# Minibinder variants against a Bacteroidota DUF1573 protein

The target was a DUF1573 domain-containing protein from Bacteroidota, possibly represented here by a single domain. Its site combined a stretch of β-strand surface with the neighbouring loops.

Target sequence: MKKILFFLLAVTFGFVAQAQNKAEIKFVTEEIDYGTIKQGADGLRVFEFKNTGKAPLVISGAASSCGCTVPSYPKDPIAPGATGKIEVKYDTQRVGAIAKTILVTSNATDTPSIALRIKGKVEANN

Starting minibinder, 73 residues: SKEMILAQANTVFRIIRAVLEERPNDKKVREAAARLNKREAAIIIKVLDDETTLEEGERVLKESVIEILGPLN

The predicted pose of the binder on its target:
């Protein structure tokens, strides 16, 4: 009797301890097209996301390959169901194609990293 | 494929998180995790931006895990 009850309690507690409170991140879009813009135009674009999980979402980084593309991210945890923004500033003094990746890293269980993309073209001023 | 390198990278990031959760107060583990996170992010971005080859990216991913996490065992 007592061994069976202890066994059931251990299994129950172990099962509950493995219950998953996970953070998850979902972007409204993972790609922004600047279109064709003039040199010196506004380079700021915003990727909106939601914490679709049940645990606080903590973004640990947002990075790009060059200083032409400067991402920023919220430093505070994002509560379950809440929204946040990844801001990206492109250096629109650079004439030519816009084709850059921003890698966003977080404690999201299923997607610890997500690749965001910016594209478009900067035309020279005269 | 480029989708495959992101999936490989996500596997590495999950491993880093698991190691940190198992040994949260170990300074060597925290420092190794920070180094690996930074290196993995940098190489993935370069592959996705066509600044290096897929082959080189996969090599760096695998070698970085061995180099940085190997000494923790």

All structures and outcomes were computed rather than measured, with each replacement judged from the predicted interface.

In the starting design, Asn10, Phe13, Arg14 and Arg17 on binder helix 1 faced the target segment from Asn107 to Ser113. On helix 2, Ile44, Ile45 and Leu48 covered the area around target Ala63, Thr101 and Leu103, while binder Asp49 and Glu51 engaged a polar patch formed by target Ser65, Lys100 and Arg117. Each candidate was made from, and compared with, the best design so far, called the template.

## F13L/L48R

The F13L/L48R candidate ranked far lower than the starting design. On helix 1, Leu13 still touched target Pro112 but lacked the phenylalanine's contact with Ser113. On helix 2, Arg48 kept the leucine's contacts and also reached target Ala115. The pose shifted, however, and binder Asn10 lost a hydrogen bond to target Ser113, while binder Glu51 lost its salt bridge to target Lys100.

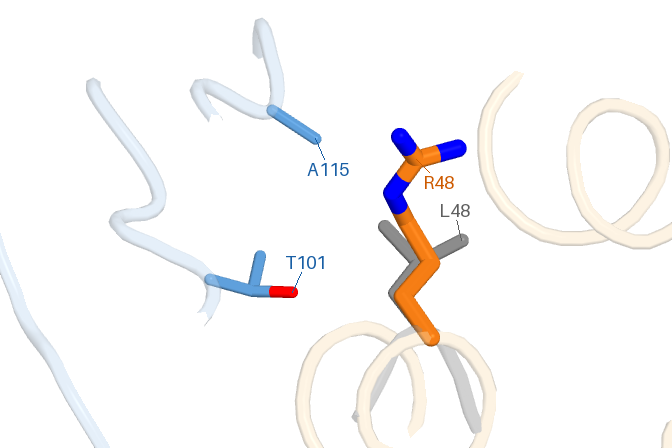
L48R near target Thr101 and Ala115, with the old binder overlaid on the new pose, the old side chain gray, the new one orange and target residues blue. Only one of the repeated predictions is pictured each time, with dashes for its possible hydrogen bonds; some don't hold up in repeat predictions, and the text doesn't count them.

## L6W/I45M

With L6W/I45M, the modelled interface deteriorated sharply. Binder Leu6 had only grazed target Leu103, Ser113 and Ala115, whereas Ile45 had rested against target Ala63, Ser64, Ser65 and Leu103. The candidate could not be placed reliably, so the effects of the bulky tryptophan and the flexible methionine remained unresolved.

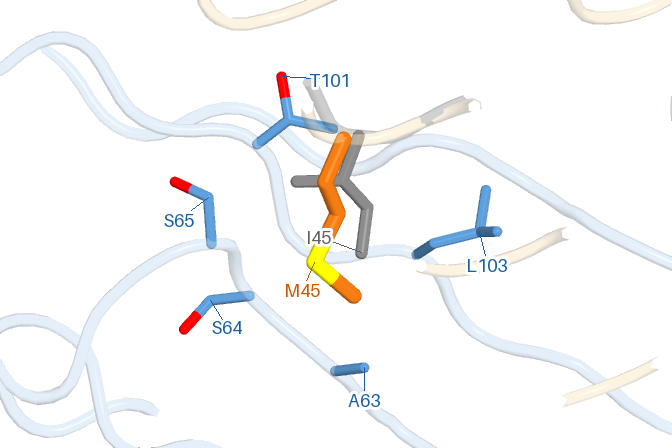
I45M, overlaid on the template's pose, beside target Ala63, Ser64, Ser65 and Leu103.

## L48T/D49Q

Predicted affinity was much lower for L48T/D49Q, and its position on the target was uncertain. In the template, Leu48 lay against target Thr101, and Asp49 formed hydrogen bonds to target Ser65 and Thr101 and a salt bridge to Arg117. Glutamine lacks the charge for that bridge, and threonine offers less nonpolar surface than leucine, so either could have contributed.

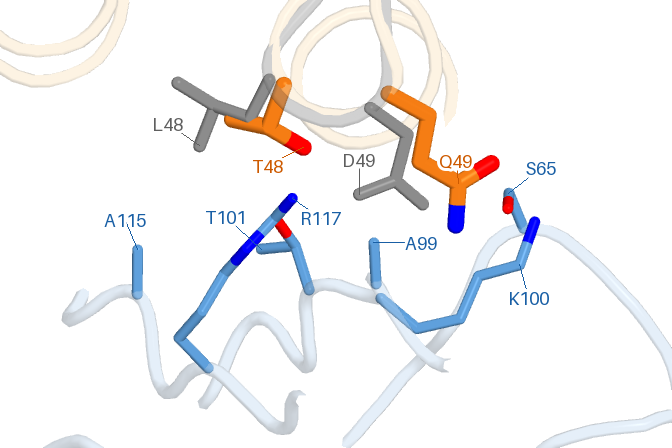
L48T and D49Q, overlaid on the template's pose, with target Ser65, Lys100, Thr101 and Arg117.

## N10F/A41I

N10F/A41I also ranked far lower and gave no dependable pose. Binder Asn10 had hydrogen-bonded to the backbone and side chain of target Ser113, which a phenyl ring cannot do. Ala41, on helix 2, had made only marginal contact with target Leu103. Loss of the polar bonds was a plausible cause, although this pair alone could not establish it.

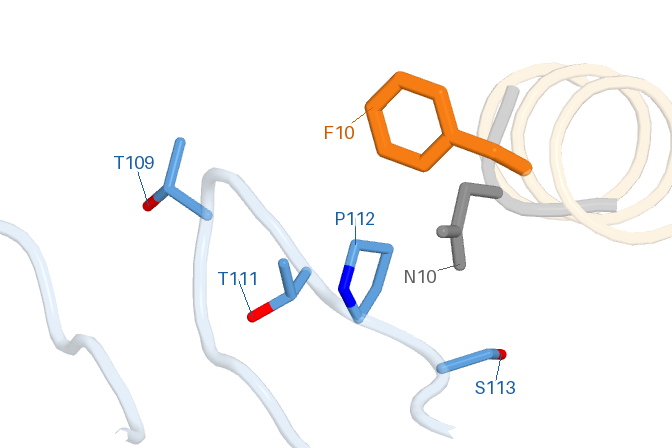
N10F beside target Thr109, Thr111, Pro112 and Ser113.

## E22L/A41I

The modelled interface improved with E22L/A41I, and this candidate became the template. Where alanine had hardly reached the target, Ile41 packed against its Leu103 and Thr105, and binder Arg17 gained a hydrogen bond to the backbone of target Ser106. Position 22 on helix 1 made no consistent target contact before or after. Better filling of the space over the strand by Ile41 was therefore the likelier explanation, though it was never tested alone. The result also pointed to N10F as the main liability in the preceding candidate.

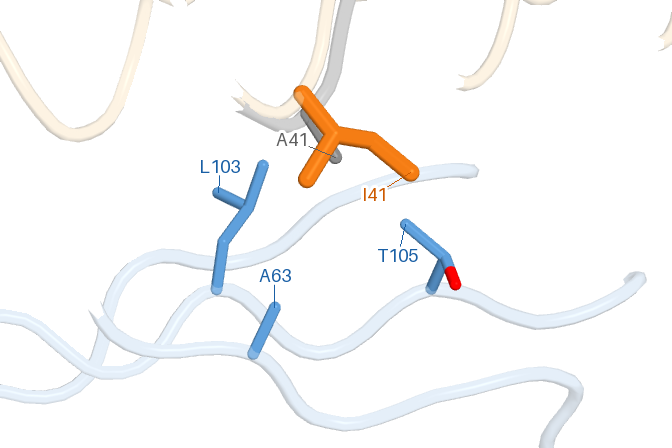
A41I with target Ala63, Leu103 and Thr105.

## F13K/R14Y

Against the new template, F13K/R14Y had much lower predicted affinity. Both new side chains still met target Pro112, but Lys13 lost the contact with Ser113, and Tyr14 bonded to the backbone of target Thr109 without retaining the arginine's bond to Asp110. Binder Arg17 also lost contact with target Asn107. Exchanging the aromatic and basic positions appeared to fit this loop poorly.

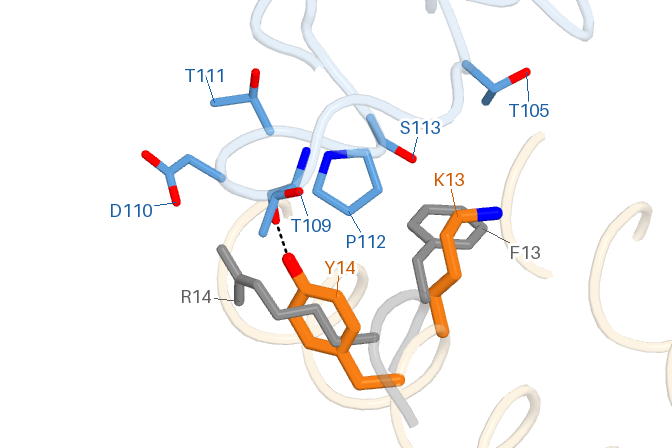
F13K and R14Y near target Thr109, Asp110, Pro112 and Ser113.

## I41L/L48H

I41L/L48H ranked far below the template. Leu41 touched target Leu103 and Thr105 just as isoleucine had. His48 stayed against target Thr101, but the hydrogen bond from its backbone to target Arg117 disappeared, as did that between binder Arg17 and the backbone of target Ala108. The more polar histidine may have seated helix 2 less well, although altered branching at position 41 could also have mattered.

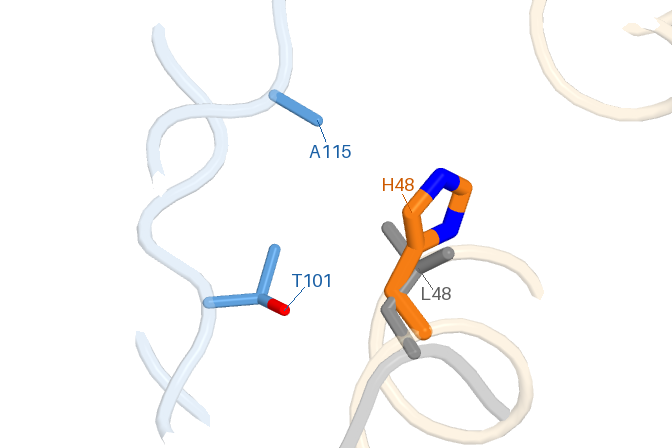
L48H beside target Thr101 and Ala115.

## E40I/I45L

Predicted affinity was higher with E40I/I45L, and both replacements were carried forward alongside E22L/A41I. Leu45 kept the isoleucine's contacts with target Ala63, Ser64 and Leu103 and traded Ser65 for Thr101. Leucine branches farther from the backbone, which may have suited this strand surface better. Binder position 40 had no persistent target contact in either form, but an indirect contribution could not be excluded. The gain came despite the loss of the bond from binder Arg14 to the backbone of target Thr109.

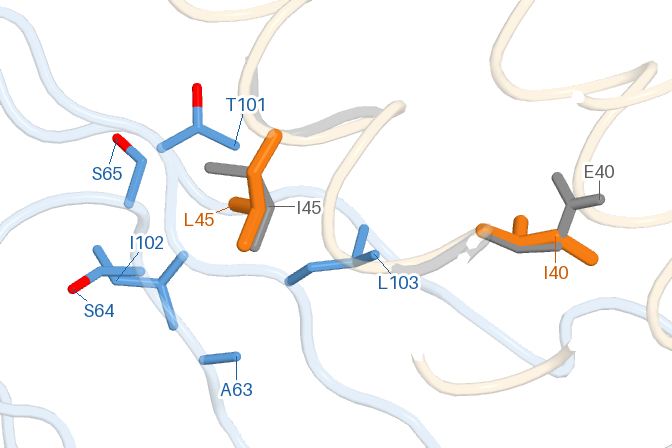
E40I and I45L, shown with target Ala63, Ser64, Ser65, Thr101 and Leu103.

## N10Y/L45F

N10Y/L45F caused a large deterioration in the modelled interface, leaving no trustworthy pose. Tyrosine removed the small amide that had bonded to target Ser113, and phenylalanine put a rigid ring where Leu45 had fitted against target Ala63 and Leu103. Crowding at either position was possible, but there were no reliable new contacts to confirm it.

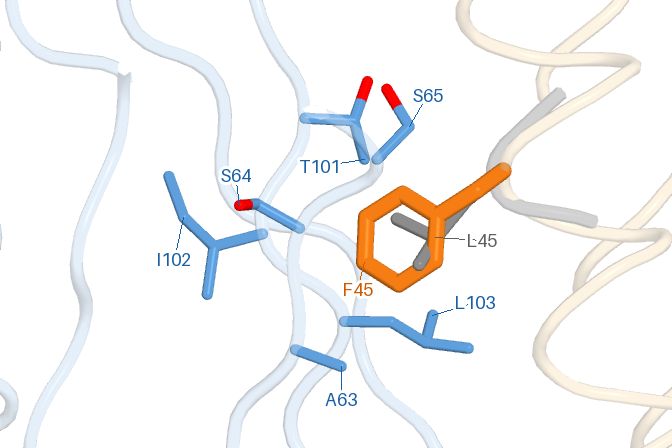
L45F, overlaid on the template's pose, near target Ala63, Ser64, Thr101 and Leu103.

## L45A/L48E

The candidate carrying L45A/L48E ranked much lower. Ala45 merely brushed target Ser64 and Ser65, giving up the leucine's packing on the strands, although binder Ile41 now reached target Ala63. Glu48 formed a salt bridge with target Arg117, while binder Asp49 lost its own. The added acid thus seemed to compete with its neighbour for the same partner.

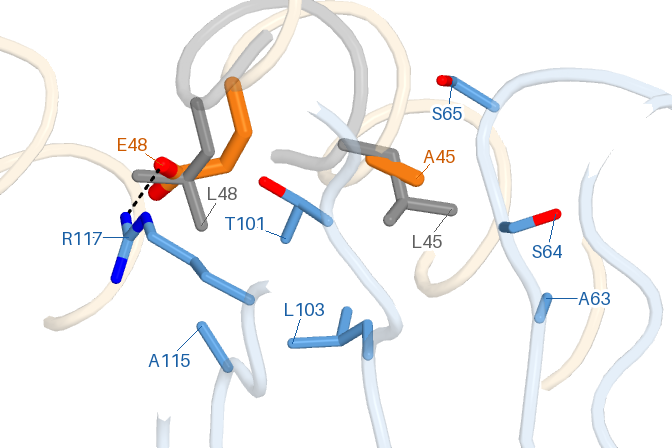
L45A and L48E with target Ser64, Ser65, Thr101, Leu103 and Arg117.

## L45M/L48M

Predicted affinity fell steeply with L45M/L48M. Met45 touched target Ser65 in place of Thr101, while Met48 reproduced the leucine's contacts. Elsewhere, binder Leu6 gained contact with target Ala115, and binder Glu51 lost its hydrogen bond to target Ser65. These modest differences did not fully explain the drop; the cost of ordering flexible methionines may have added to it.

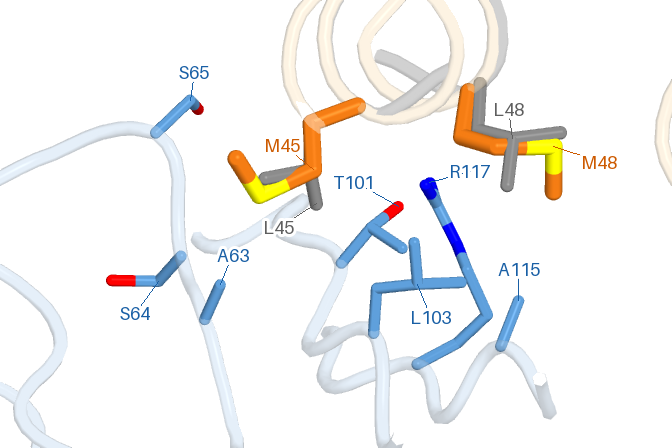
L45M and L48M near target Ser65, Thr101, Leu103 and Arg117, with the old binder overlaid on the new pose.

## N10H/L48F

For N10H/L48F, the modelled interface deteriorated greatly. His10 preserved the hydrogen bonds to target Ser113 but lost contact with Thr111, and Phe48 added contact with target Ala115. Binder Arg14 regained its bond to target Thr109 but came off Pro112, and binder Arg17 and Glu51 lost bonds to target Ala108 and Ser65, respectively. The rings may have been accommodated at the expense of contacts elsewhere.

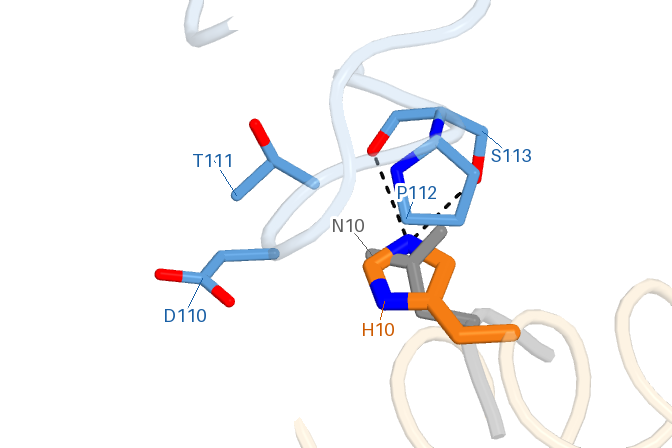
N10H beside target Asp110, Thr111, Pro112 and Ser113.

## I41V/L45M

I41V/L45M ranked far lower than the template. The shorter Val41 retained target Leu103 but no longer reached Thr105, and Met45 again lacked the contact with target Thr101. Binder Asp49 also stopped packing against target Lys100, and binder Glu51 lost its bond to target Ser65. Hydrophobic character alone was apparently not enough on this face of helix 2.

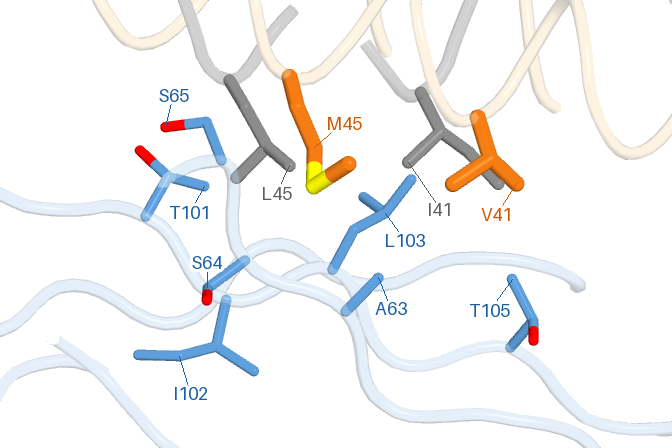
I41V and L45M with target Ala63, Thr101, Leu103 and Thr105.

## L6M/F13R

Predicted affinity was lower for L6M/F13R. Met6 settled against target Leu103, Ser113 and Ile114, where leucine had made only glancing contact. Arg13 touched target Thr105 and Pro112 and hydrogen-bonded to Ser113 and the Pro112 backbone. These added contacts did not account for the decline, though partly burying a charge in place of a phenyl ring may have carried a cost.

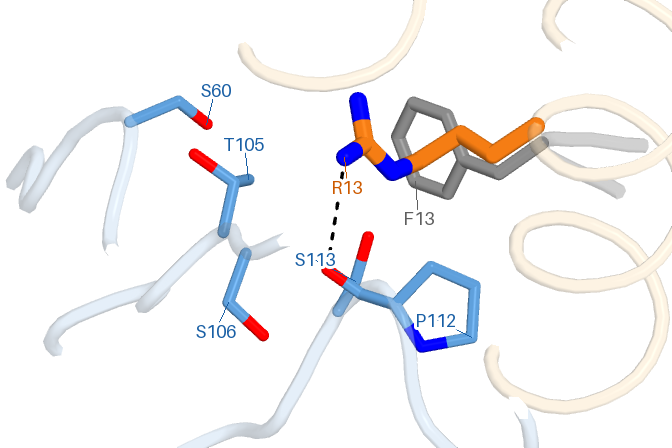
F13R near target Thr105, Pro112 and Ser113.

## F13R/R17G

With F13R/R17G, the candidate ranked much lower. Arg13 made the same contacts as in the preceding candidate, but Gly17 had no side chain to replace the arginine's hydrogen bonds to the backbone of target Ser106 and Ala108. Glycine also tends to destabilize helices. The larger drop suggested that binder Arg17 mattered, although the two candidates differed at position 6 as well.

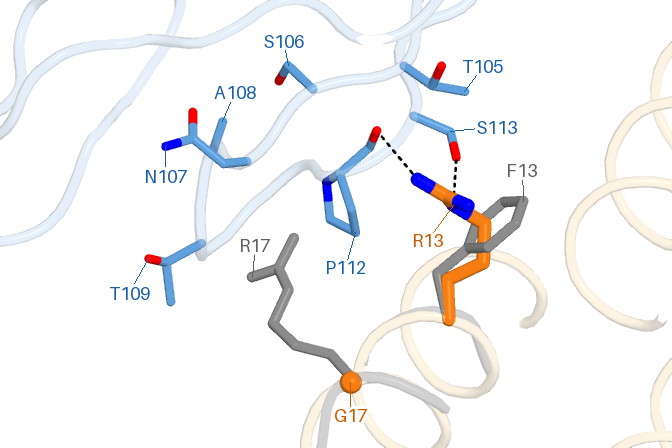
F13R and R17G with target Ser106, Ala108, Pro112 and Ser113.

## R14F/I41Q

The modelled interface deteriorated severely with R14F/I41Q. Phe14 lay against target Thr109, Asp110 and Pro112 but could not supply the arginine's hydrogen bond to the Asp110 backbone. Gln41 lost contact with target Thr105 and put a polar amide beside Leu103. Each replacement plausibly mismatched its surroundings, and their effects could not be separated.

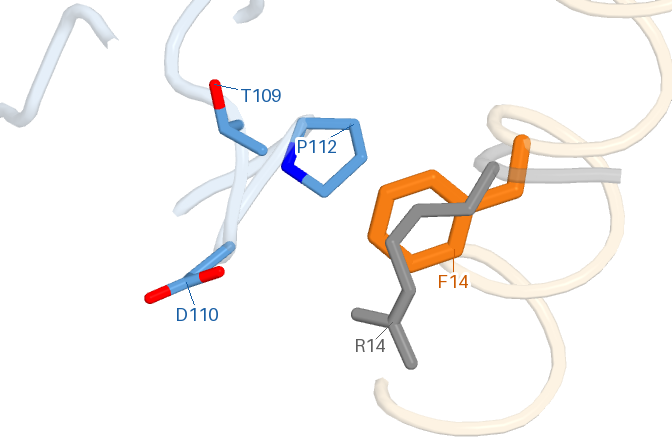
R14F beside target Thr109, Asp110 and Pro112.

## E22L/E40I/A41I/I45L

The best design overall combined E22L/E40I/A41I/I45L. It ranked far higher than the start, and its interface was predicted with confidence.

Final sequence: SKEMILAQANTVFRIIRAVLELRPNDKKVREAAARLNKRIIAIILKVLDDETTLEEGERVLKESVIEILGPLN

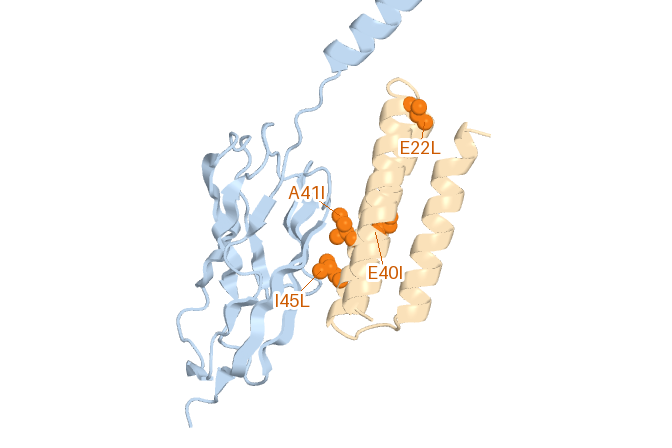
The whole final complex, with the target pale blue, the binder pale orange and side chains that differ from the start as orange spheres.

## What the predictions favored

On binder helix 2, the predictions favored branched aliphatic side chains fitted to the target's strands: Ile41 over Leu103 and Thr105, Ile44 on Leu103, Leu45 across Ala63, Ser64, Thr101 and Leu103, and Leu48 on Thr101. Beside them, the best design kept acidic Asp49, which engaged target Ser65, Thr101 and Arg117, and Glu51, which bonded to target Ser65. Binder Leu22 and Ile40 were carried along without an evident interface role.

On helix 1, the preferred pattern was a small amide, Asn10, bonded to target Ser113, and an aromatic Phe13 against target Pro112 and Ser113. Binder Arg14 and Arg17 supplied long hydrogen-bond donors that reached the target backbone at Asp110, Ser106 and Ala108.

Because replacements came in pairs, individual penalties remained inferences. With that limit, the predictions argued against rings at binder positions 10 and 14, leucine or a positive charge at 13, and glycine at 17. They likewise disfavored leucine, valine or glutamine at 41, alanine, methionine or phenylalanine at 45, every tested alternative to Leu48, and glutamine at 49. Closer aliphatic packing that left the polar network largely intact fared better than extra contacts from larger or newly charged side chains.